# Designing a minibinder against a DMP19 domain protein

The target was a DNA mimic protein DMP19 C-terminal domain-containing protein from Lipacirellulaceae.

Target sequence: MKVVRVQQCVLMLCLVAGGCRDSEPAVRMNWDGLWDKYHAVGYEGMEPPELLWLNTRAFIDSVNNGGVVSFFYNSGADHYSDTIVALSELKATVAVEKLRAVGDLFGSKVPSDLGGRNDIINSWDNQGREAKVCDSSDSELYDYFPELEKLLEAYLISHDFDPDYGF

Starting binder, 70 residues: ELFFAVRFVMRQFRKVKAGILSPEEEREAAEFLKSFSPEEIKELLEALKEAVDDDEAEELEEFIAELLEQ

Backbone model:
């Protein structure tokens, strides 16, 4: 069974140069710049605010693509602990609570490997306890995401990032 | 065994009904469904139909059929 990738909806748009202002500082890092850096230096080479951006975006996009189970069924949950830290730093308490509620379905530890997580998820009954936790968490997360997007945007601006994804 | 697949497909179905399923998301959903055997598609459809009413079940079948034709 194929694993669905986390969707990265970045459409290359021609950046329209705004009016030039003498002495304006260098352009702030945007989403394309973040990905360029990630490809150049890898995960471990990124700064903490950059990792917060990557992990929070991956979480939001995974859940929007296939519910919270999609985060765990794909590579995003390789960074599960870092994602909890990122959401906590944003003070996104609803997201922390719901992500942990599903993470706790794996027992004492979320497996660090994709195959281990997939094997456990594949064992869950569509009508059982795990289904009820996941479906409830999805409902609350979908309602919460406009607030989470605002928290993320404010955080990025405060760290001199440009949160324009450029569709 | 169908836990992820049911939730992934249901999410795409709800997005298409809301008019917010992007062309890229539609293509990914189609690729995902095409990775299944005909027997697996039948099992998936049966599981999905348990989560919706009869009117939505018909729309869901049409949605899945359209994705598989891409």
């Amino acid at each position: 069974m194929k694993v669905v990738r986390v969707q990265q909806c970045v459409l290359m748009l021609c950046l329209v140069a705004g009016g030039c202002r003498d002495s304006e500082p260098a352009v702030r890092m945007n989403w394309d710049g973040l990905w360029d850096k990630y490809h150049a230096v890898g995960y471990e080479g990124m700064e903490p605010p950059e990792l917060l951006w990557l992990n929070t975006r991956a979480f939001i996009d995974s859940v929007n693509n296939g519910g919270v189970v999609s985060f765990f069924y794909n590579s995003g949950a390789d960074h599960y602990s870092d994602t909890i830290v990122a959401l906590s730093e944003l003070k996104a308490t609803v997201a922390v609570e719901k992500l942990r509620a599903v993470g706790d379905l794996f027992g004492s530890k979320v497996p660090s490997d994709l195959g281990g997580r997939n094997d456990i998820i594949n064992s869950w009954d569509n009508q059982g306890r795990e289904a009820k936790v996941c479906d409830s968490s999805d409902s609350e997360l979908y309602d919460y995401f406009p607030e989470l997007e605002k928290l993320l945007e404010a955080y990025l601006i405060s760290h001199d990032f440009d949160p324009d994804y450029g569709f | 065994e169908l836990f992820f697949a049911v939730r992934f497909v249901m999410r795409q179905f709800r997005k298409v009904k809301a008019g917010i399923l992007s062309p890229e998301e539609e293509r990914e959903a189609a690729e995902f469904l095409k990775s299944f055997s005909p027997e697996e598609i039948k099992e998936l459809l049966e599981a999905l139909k348990e989560a919706v009413d009869d009117d939505e079940a018909e729309e869901l079948e049409e949605f899945i059929a359209e994705l598989l034709e891409q």

The site spanned target V63–N74 and I121–D135, both mixing helix and loop, plus target Y142. The binder met it mainly through helix 1. All structures and binding effects here came from computation, not experiment.

Each design was compared with its parent, the best design up to then. Target residues are labelled as such; all other residues, and all changes, belong to the binder.

## Design 1

F3L+F4Y+R11F+E28D altered helices 1 and 2. F3 had sat among target V69, I121, W124–N126, E130, A131 and C134; F4 against target S70 and Y73; and R11 against target G66 and Y142, hydrogen-bonding to target N64. E28 had made little contact.

The modelled interaction got much weaker. Y4 gained a hydrogen bond to target N74, but the smaller L3 reached less of the pocket and F11 lost arginine's hydrogen bonds, probably outweighing that gain.

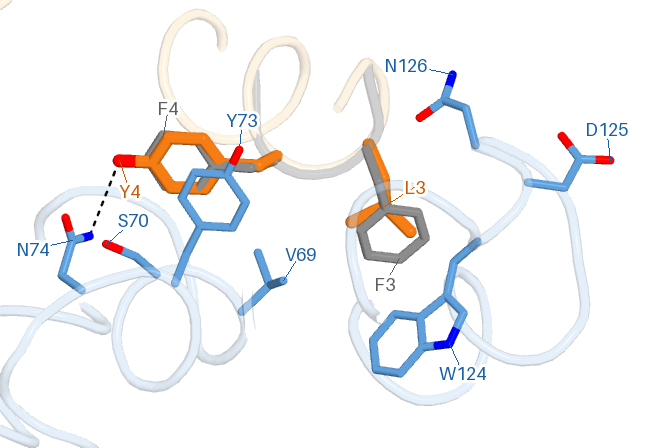
F3L and F4Y near target V69, Y73, N74 and W124, with old side chains gray, new ones orange and target residues blue. These views use one predicted model apiece and draw its polar contacts as dashes; the description keeps to bonds found in a majority of the models.

## Design 2

F4Y+F8L+K15L stayed within helix 1, where F8 had rested on target N65 and K15 had hydrogen-bonded to the target N64 backbone.

This was expected to reduce affinity. Y4 again bonded to target N74, but both leucines only grazed the surface. Losing lysine's hydrogen bond may have contributed.

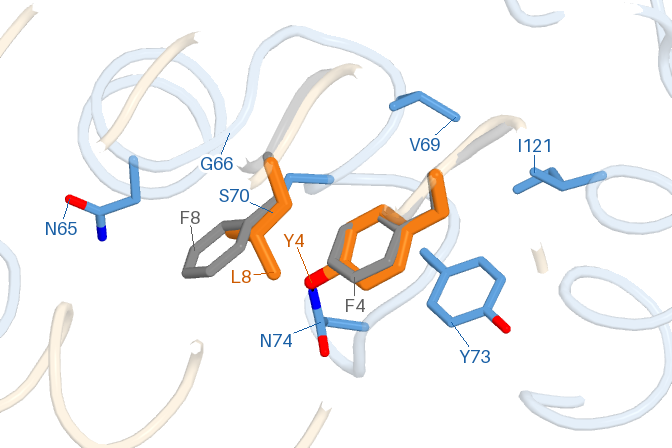
F4Y and F8L near target N65, S70, Y73 and N74.

## Design 3

F4D+K15R+A47V replaced the ring against target Y73, the lysine at target N64, and a helix 3 alanine skimming target N126.

The combination was predicted to be severely damaging, and no reliable binding mode emerged. A short, charged aspartate was plausibly a poor substitute for the ring.

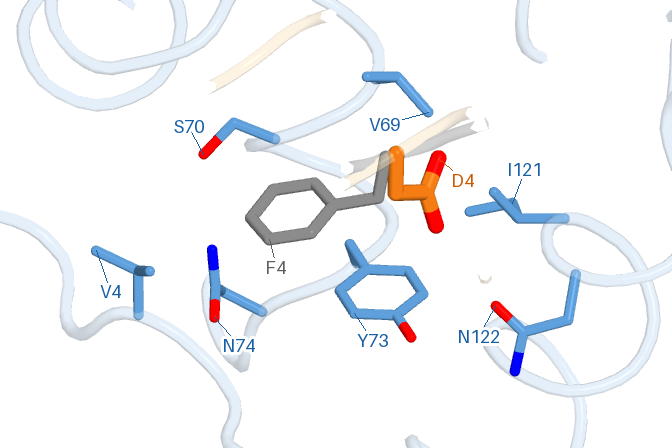
F4D, overlaid on the parent's pose, near target S70, Y73 and N74.

## Design 4

E1K+F4Y+F8L+A51R revisited positions 4 and 8. E1, in the terminal loop, had shared a backbone hydrogen bond with target N122; A51, in helix 3, had no stable contact.

The modelled interaction got stronger, and this became the parent. R51 formed a salt bridge with target D135, Y4 bonded to target N74, and F32 settled against target Y73. K1 and L8 still contacted target N122 and N65, respectively. Since F4Y+F8L also appeared in design 2, the difference likely lay in the new positive charges, retaining K15, or both.

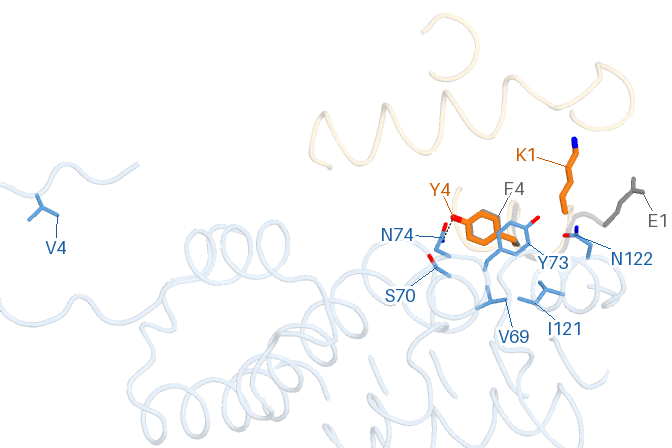
F4Y and E1K near target Y73, N74 and N122.

## Design 5

R11K+Q12E+E25Q changed the arginine bonded to target N64 and two residues brushing target N65.

The changes were predicted to be tolerated, with no clear gain, so the parent stayed. K11 lost the hydrogen bonds but still lay along target N64–G66 and Y142, while Q25 and K15 bonded to target N65. A long, positive side chain at 11 apparently sufficed in this setting.

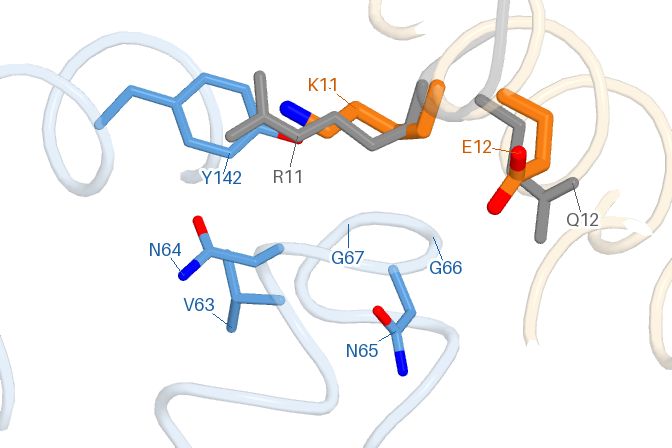
R11K and Q12E near target N64, N65 and Y142.

## Design 6

Y4I+R7E+E28D+E50I replaced the tyrosine along with R7, which had touched target V69 and A131, bonded to target N126 and paired with target D135. E28 and E50 had hydrogen-bonded to target N65 and Q127, respectively.

Affinity was expected to fall sharply, and the binder had no dependable placement. Glutamate facing target D135 could have turned attraction into repulsion.

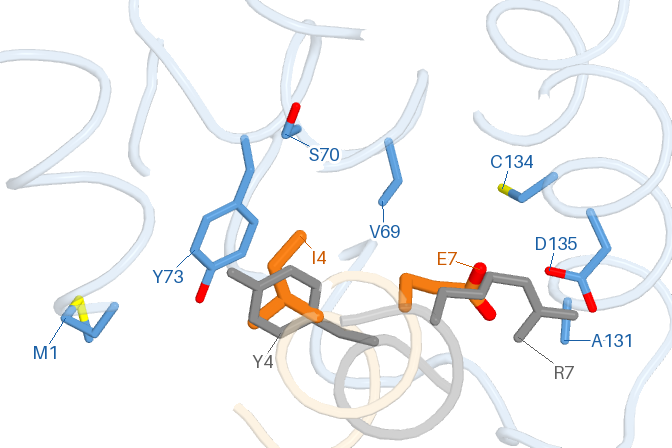
R7E and Y4I near target V69, Y73 and D135.

## Design 7

Y4P+R7K+R11E+F32I altered both helix 1 arginines and the two rings touching target Y73.

The modelled interaction became far weaker. K7 formed salt bridges with target D135 and D138, and E11 bonded to target Y142, but I32 left the interface and F3 lost part of its pocket. Proline, lacking a backbone NH, may have distorted helix 1.

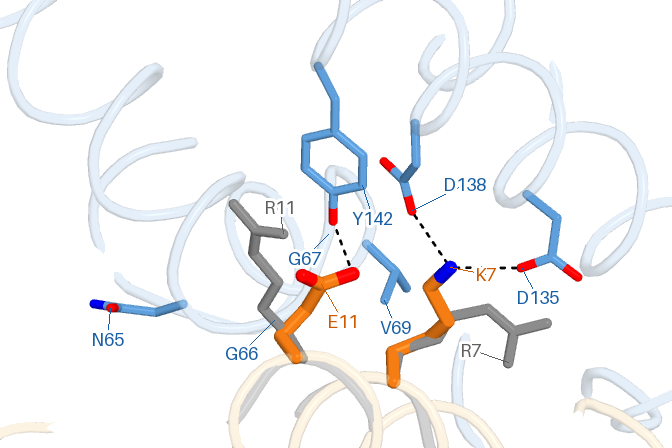
R11E and R7K near target D135, D138 and Y142.

## Design 8

F3A+R7E+K15P exchanged the pocket ring, the arginine paired with target D135, and the lysine bonded to target N64.

The set was predicted to be highly damaging, leaving the binding geometry unresolved. An emptied pocket, a reversed charge and a helix-breaking proline were all plausible causes.

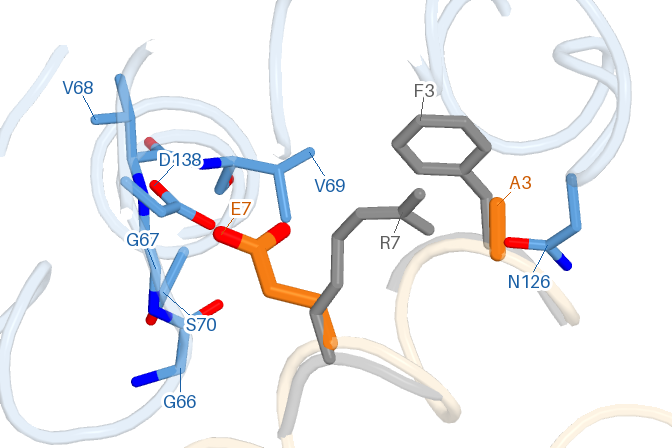
F3A and R7E, overlaid on the parent's pose, near target V69, N126 and D138.

## Design 9

Y4E+V6G+R11H changed helix 1 residues that had met target Y73, N126 and N64, respectively.

A large drop in affinity was expected, with no trustworthy complex. Glycine may have loosened the helix, while glutamate lacked tyrosine's flat surface and histidine lacked arginine's reach.

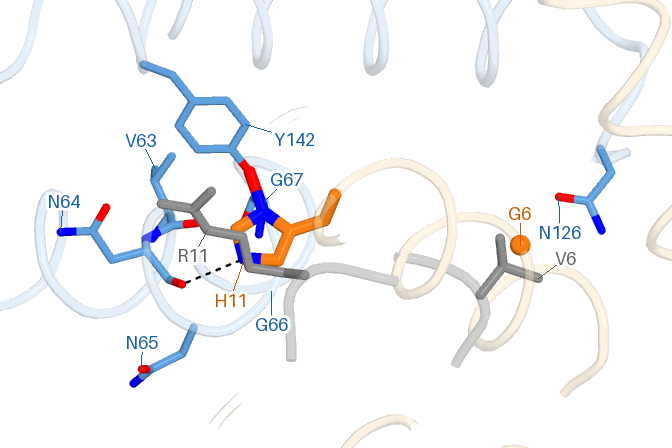
R11H and V6G near target N64, N126 and Y142.

## Design 10

Y4D+R7K+E28I+E50D replaced the hydrogen-bond partners of target N74, N126, N65 and Q127, respectively.

The modelled interaction weakened greatly, and the binder's position was uncertain. Lysine at 7 had managed salt bridges in design 7, so the acid at 4 was a likelier suspect, though untested alone.

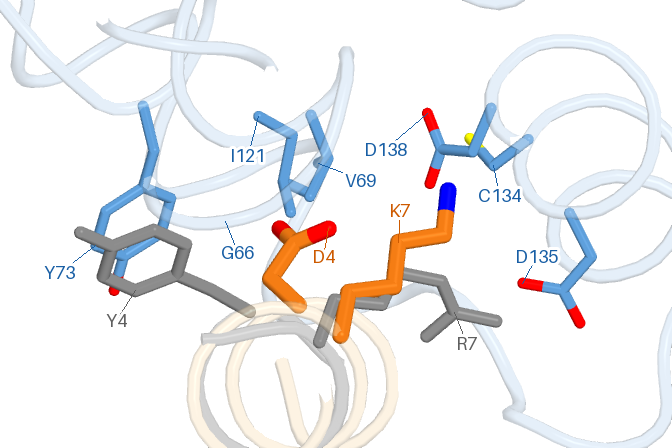
R7K and Y4D, overlaid on the parent's pose, near target Y73, D135 and D138.

## Design 11

L2N+F3V+Y4M+L8N replaced both helix 1 rings near its start, plus leucines that had grazed target N126 and rested on target N65.

This was predicted to be very damaging and gave no convincing pose. Smaller or more flexible side chains probably could not replace the rings' broad packing.

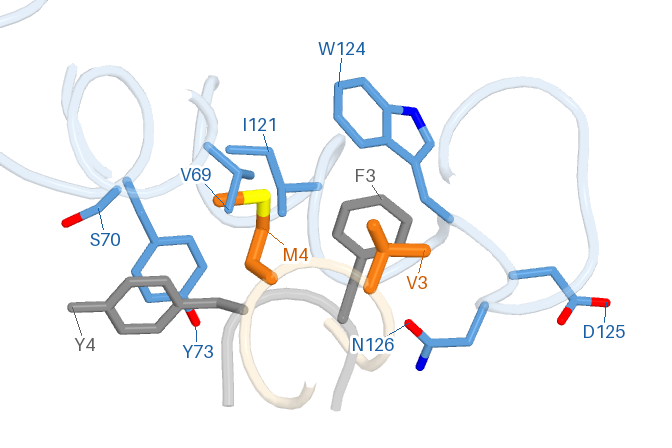
F3V and Y4M, overlaid on the parent's pose, near target V69, Y73 and W124.

## Design 12

L21Q+E28F+A57I changed a loop residue and a helix 4 residue, neither in stable contact, and the helix 2 glutamate bonded to target N65.

The changes were expected to enhance affinity and were carried forward in a new parent. F28 lay against target V6, while Q12 bonded to the target N65 backbone and E25 leaned on that residue. The new hydrophobic contact may have helped, although indirect effects of Q21 and I57, still off the interface, could not be excluded.

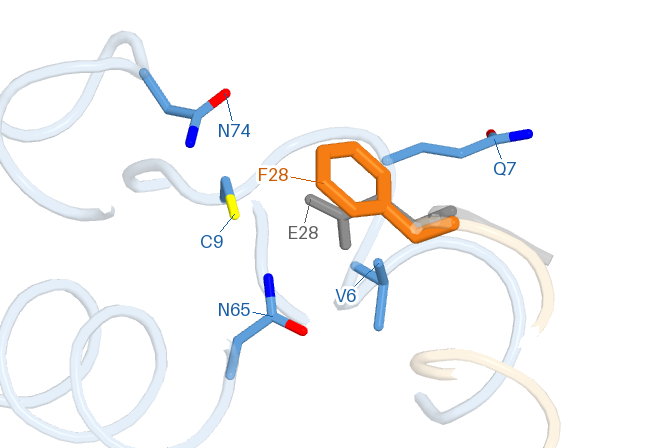
E28F near target V6, N65 and N74.

## Design 13

F3G+V6M+F28I+F32V replaced the pocket ring, the valine against target N126, and the helix 2 rings on target V6 and Y73.

The modelled interaction got drastically weaker, with no well-defined arrangement. Too much aromatic surface had probably gone, especially with no side chain left at 3.

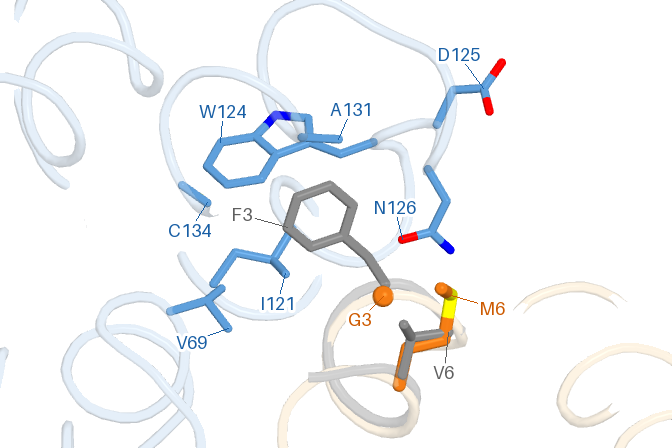
F3G and V6M, overlaid on the parent's pose, near target V69, W124 and N126.

## Design 14

F3V+R11N+K15R+F28L changed the pocket ring, both basic residues bonded to target N64, and the ring on target V6.

Affinity was expected to be greatly reduced. V3 reached only target W124 and N126, L28 lost contact, and R15 merely brushed target N64. N11 hydrogen-bonded to target V63, N64 and Y142, suggesting that polar contacts there could not offset the lost packing.

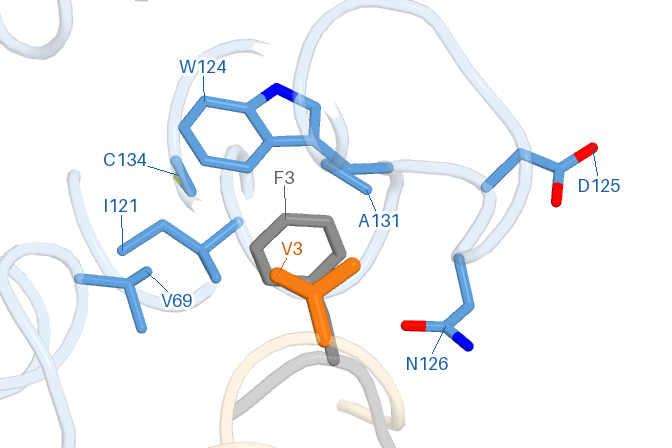
F3V near target V69, W124, N126 and C134.

## Design 15

K1E+F3N+R51A returned the partners of target N122 and D135 to their starting identities and put an amide in place of the pocket ring.

The result was predicted to be strongly damaging, without a credible docked structure. The starting binder had docked with E1 and A51, pointing to polar N3 as the probable cause.

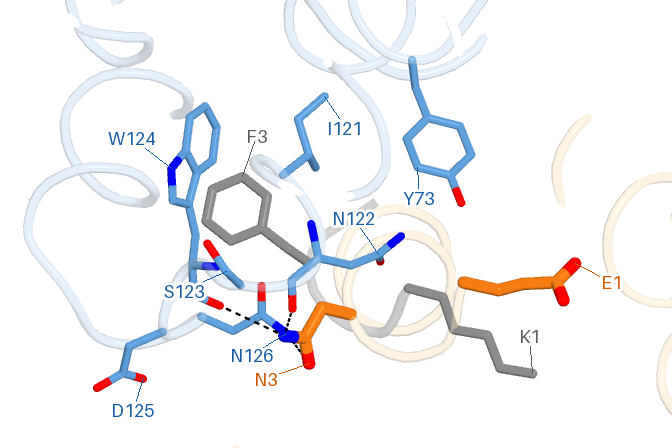
F3N and K1E near target I121, N122 and W124.

## Design 16

K1T+R11I+E24G+R51H replaced the basic residues at target N122, N64 and D135, and a helix 2 glutamate skimming target V6.

The modelled interaction got weaker. T1 added contacts with target W124, but I11 touched only target G66, H51 lost the salt bridge, and F32 left target Y73. Shortening both arginines likely cost reach and charge pairing.

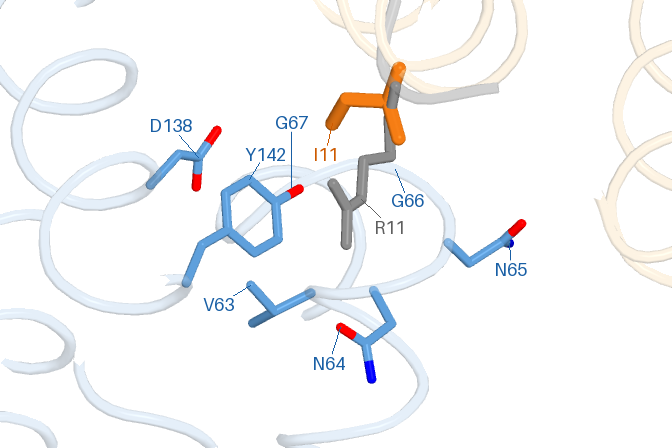
R11I near target N64, G66 and Y142.

## Design 17

K42E+D53K+L68A changed residues in helix 3, the following loop and helix 4, none in stable contact with the target.

Predicted affinity was essentially unchanged, and the parent was kept. The new residues also stayed off the interface, which probably explained the tolerance.

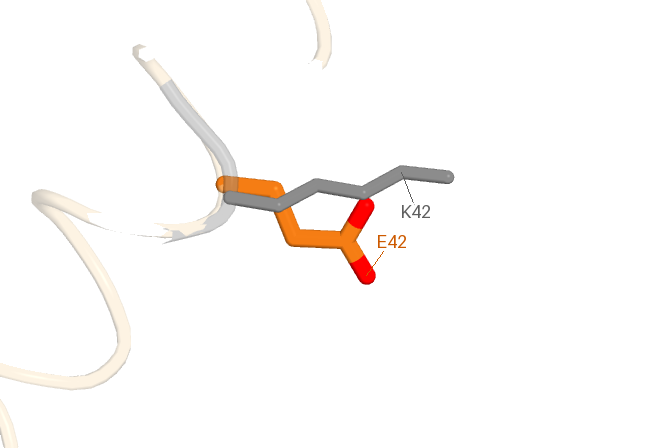
K42E, with no target residue near enough to be drawn.

## What the predictions favored

Design 12 was best overall, carrying E1K+F4Y+F8L+L21Q+E28F+A51R+A57I. Its modelled interaction was far stronger than the starting binder's, and its interface was confidently predicted.

Final sequence: KLFYAVRLVMRQFRKVKAGIQSPEEERFAAEFLKSFSPEEIKELLEALKERVDDDEIEELEEFIAELLEQ

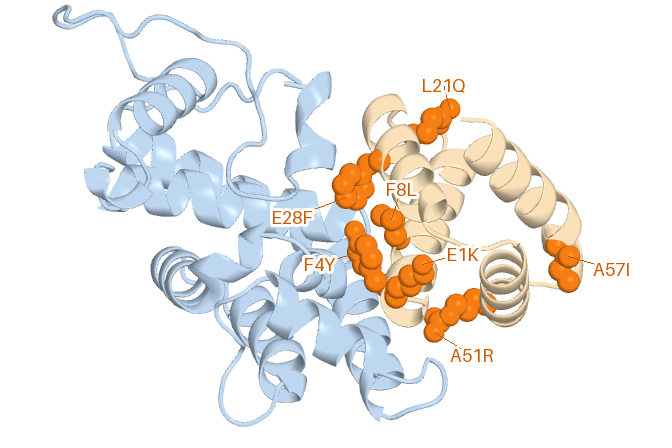
The final complex, with the target pale blue, the binder pale orange and side chains differing from the start as orange spheres.

Changes always came in groups, so individual preferences remained inferences. The predictions favored phenylalanine at 3, filling the pocket around target V69, W124 and C134, and an aromatic at 4 against target S70 and Y73, with tyrosine also reaching target N74. They favored arginines at 7 and 51 beside target D135, arginine or lysine at 11 along target N64–G66 and Y142, and lysine at 15. Rings at 28 and 32 extended the interface to target V6 and Y73.

The predictions argued against smaller or polar residues at 3, non-aromatic residues at 4, acids at 7 or 11, and proline or glycine in helix 1.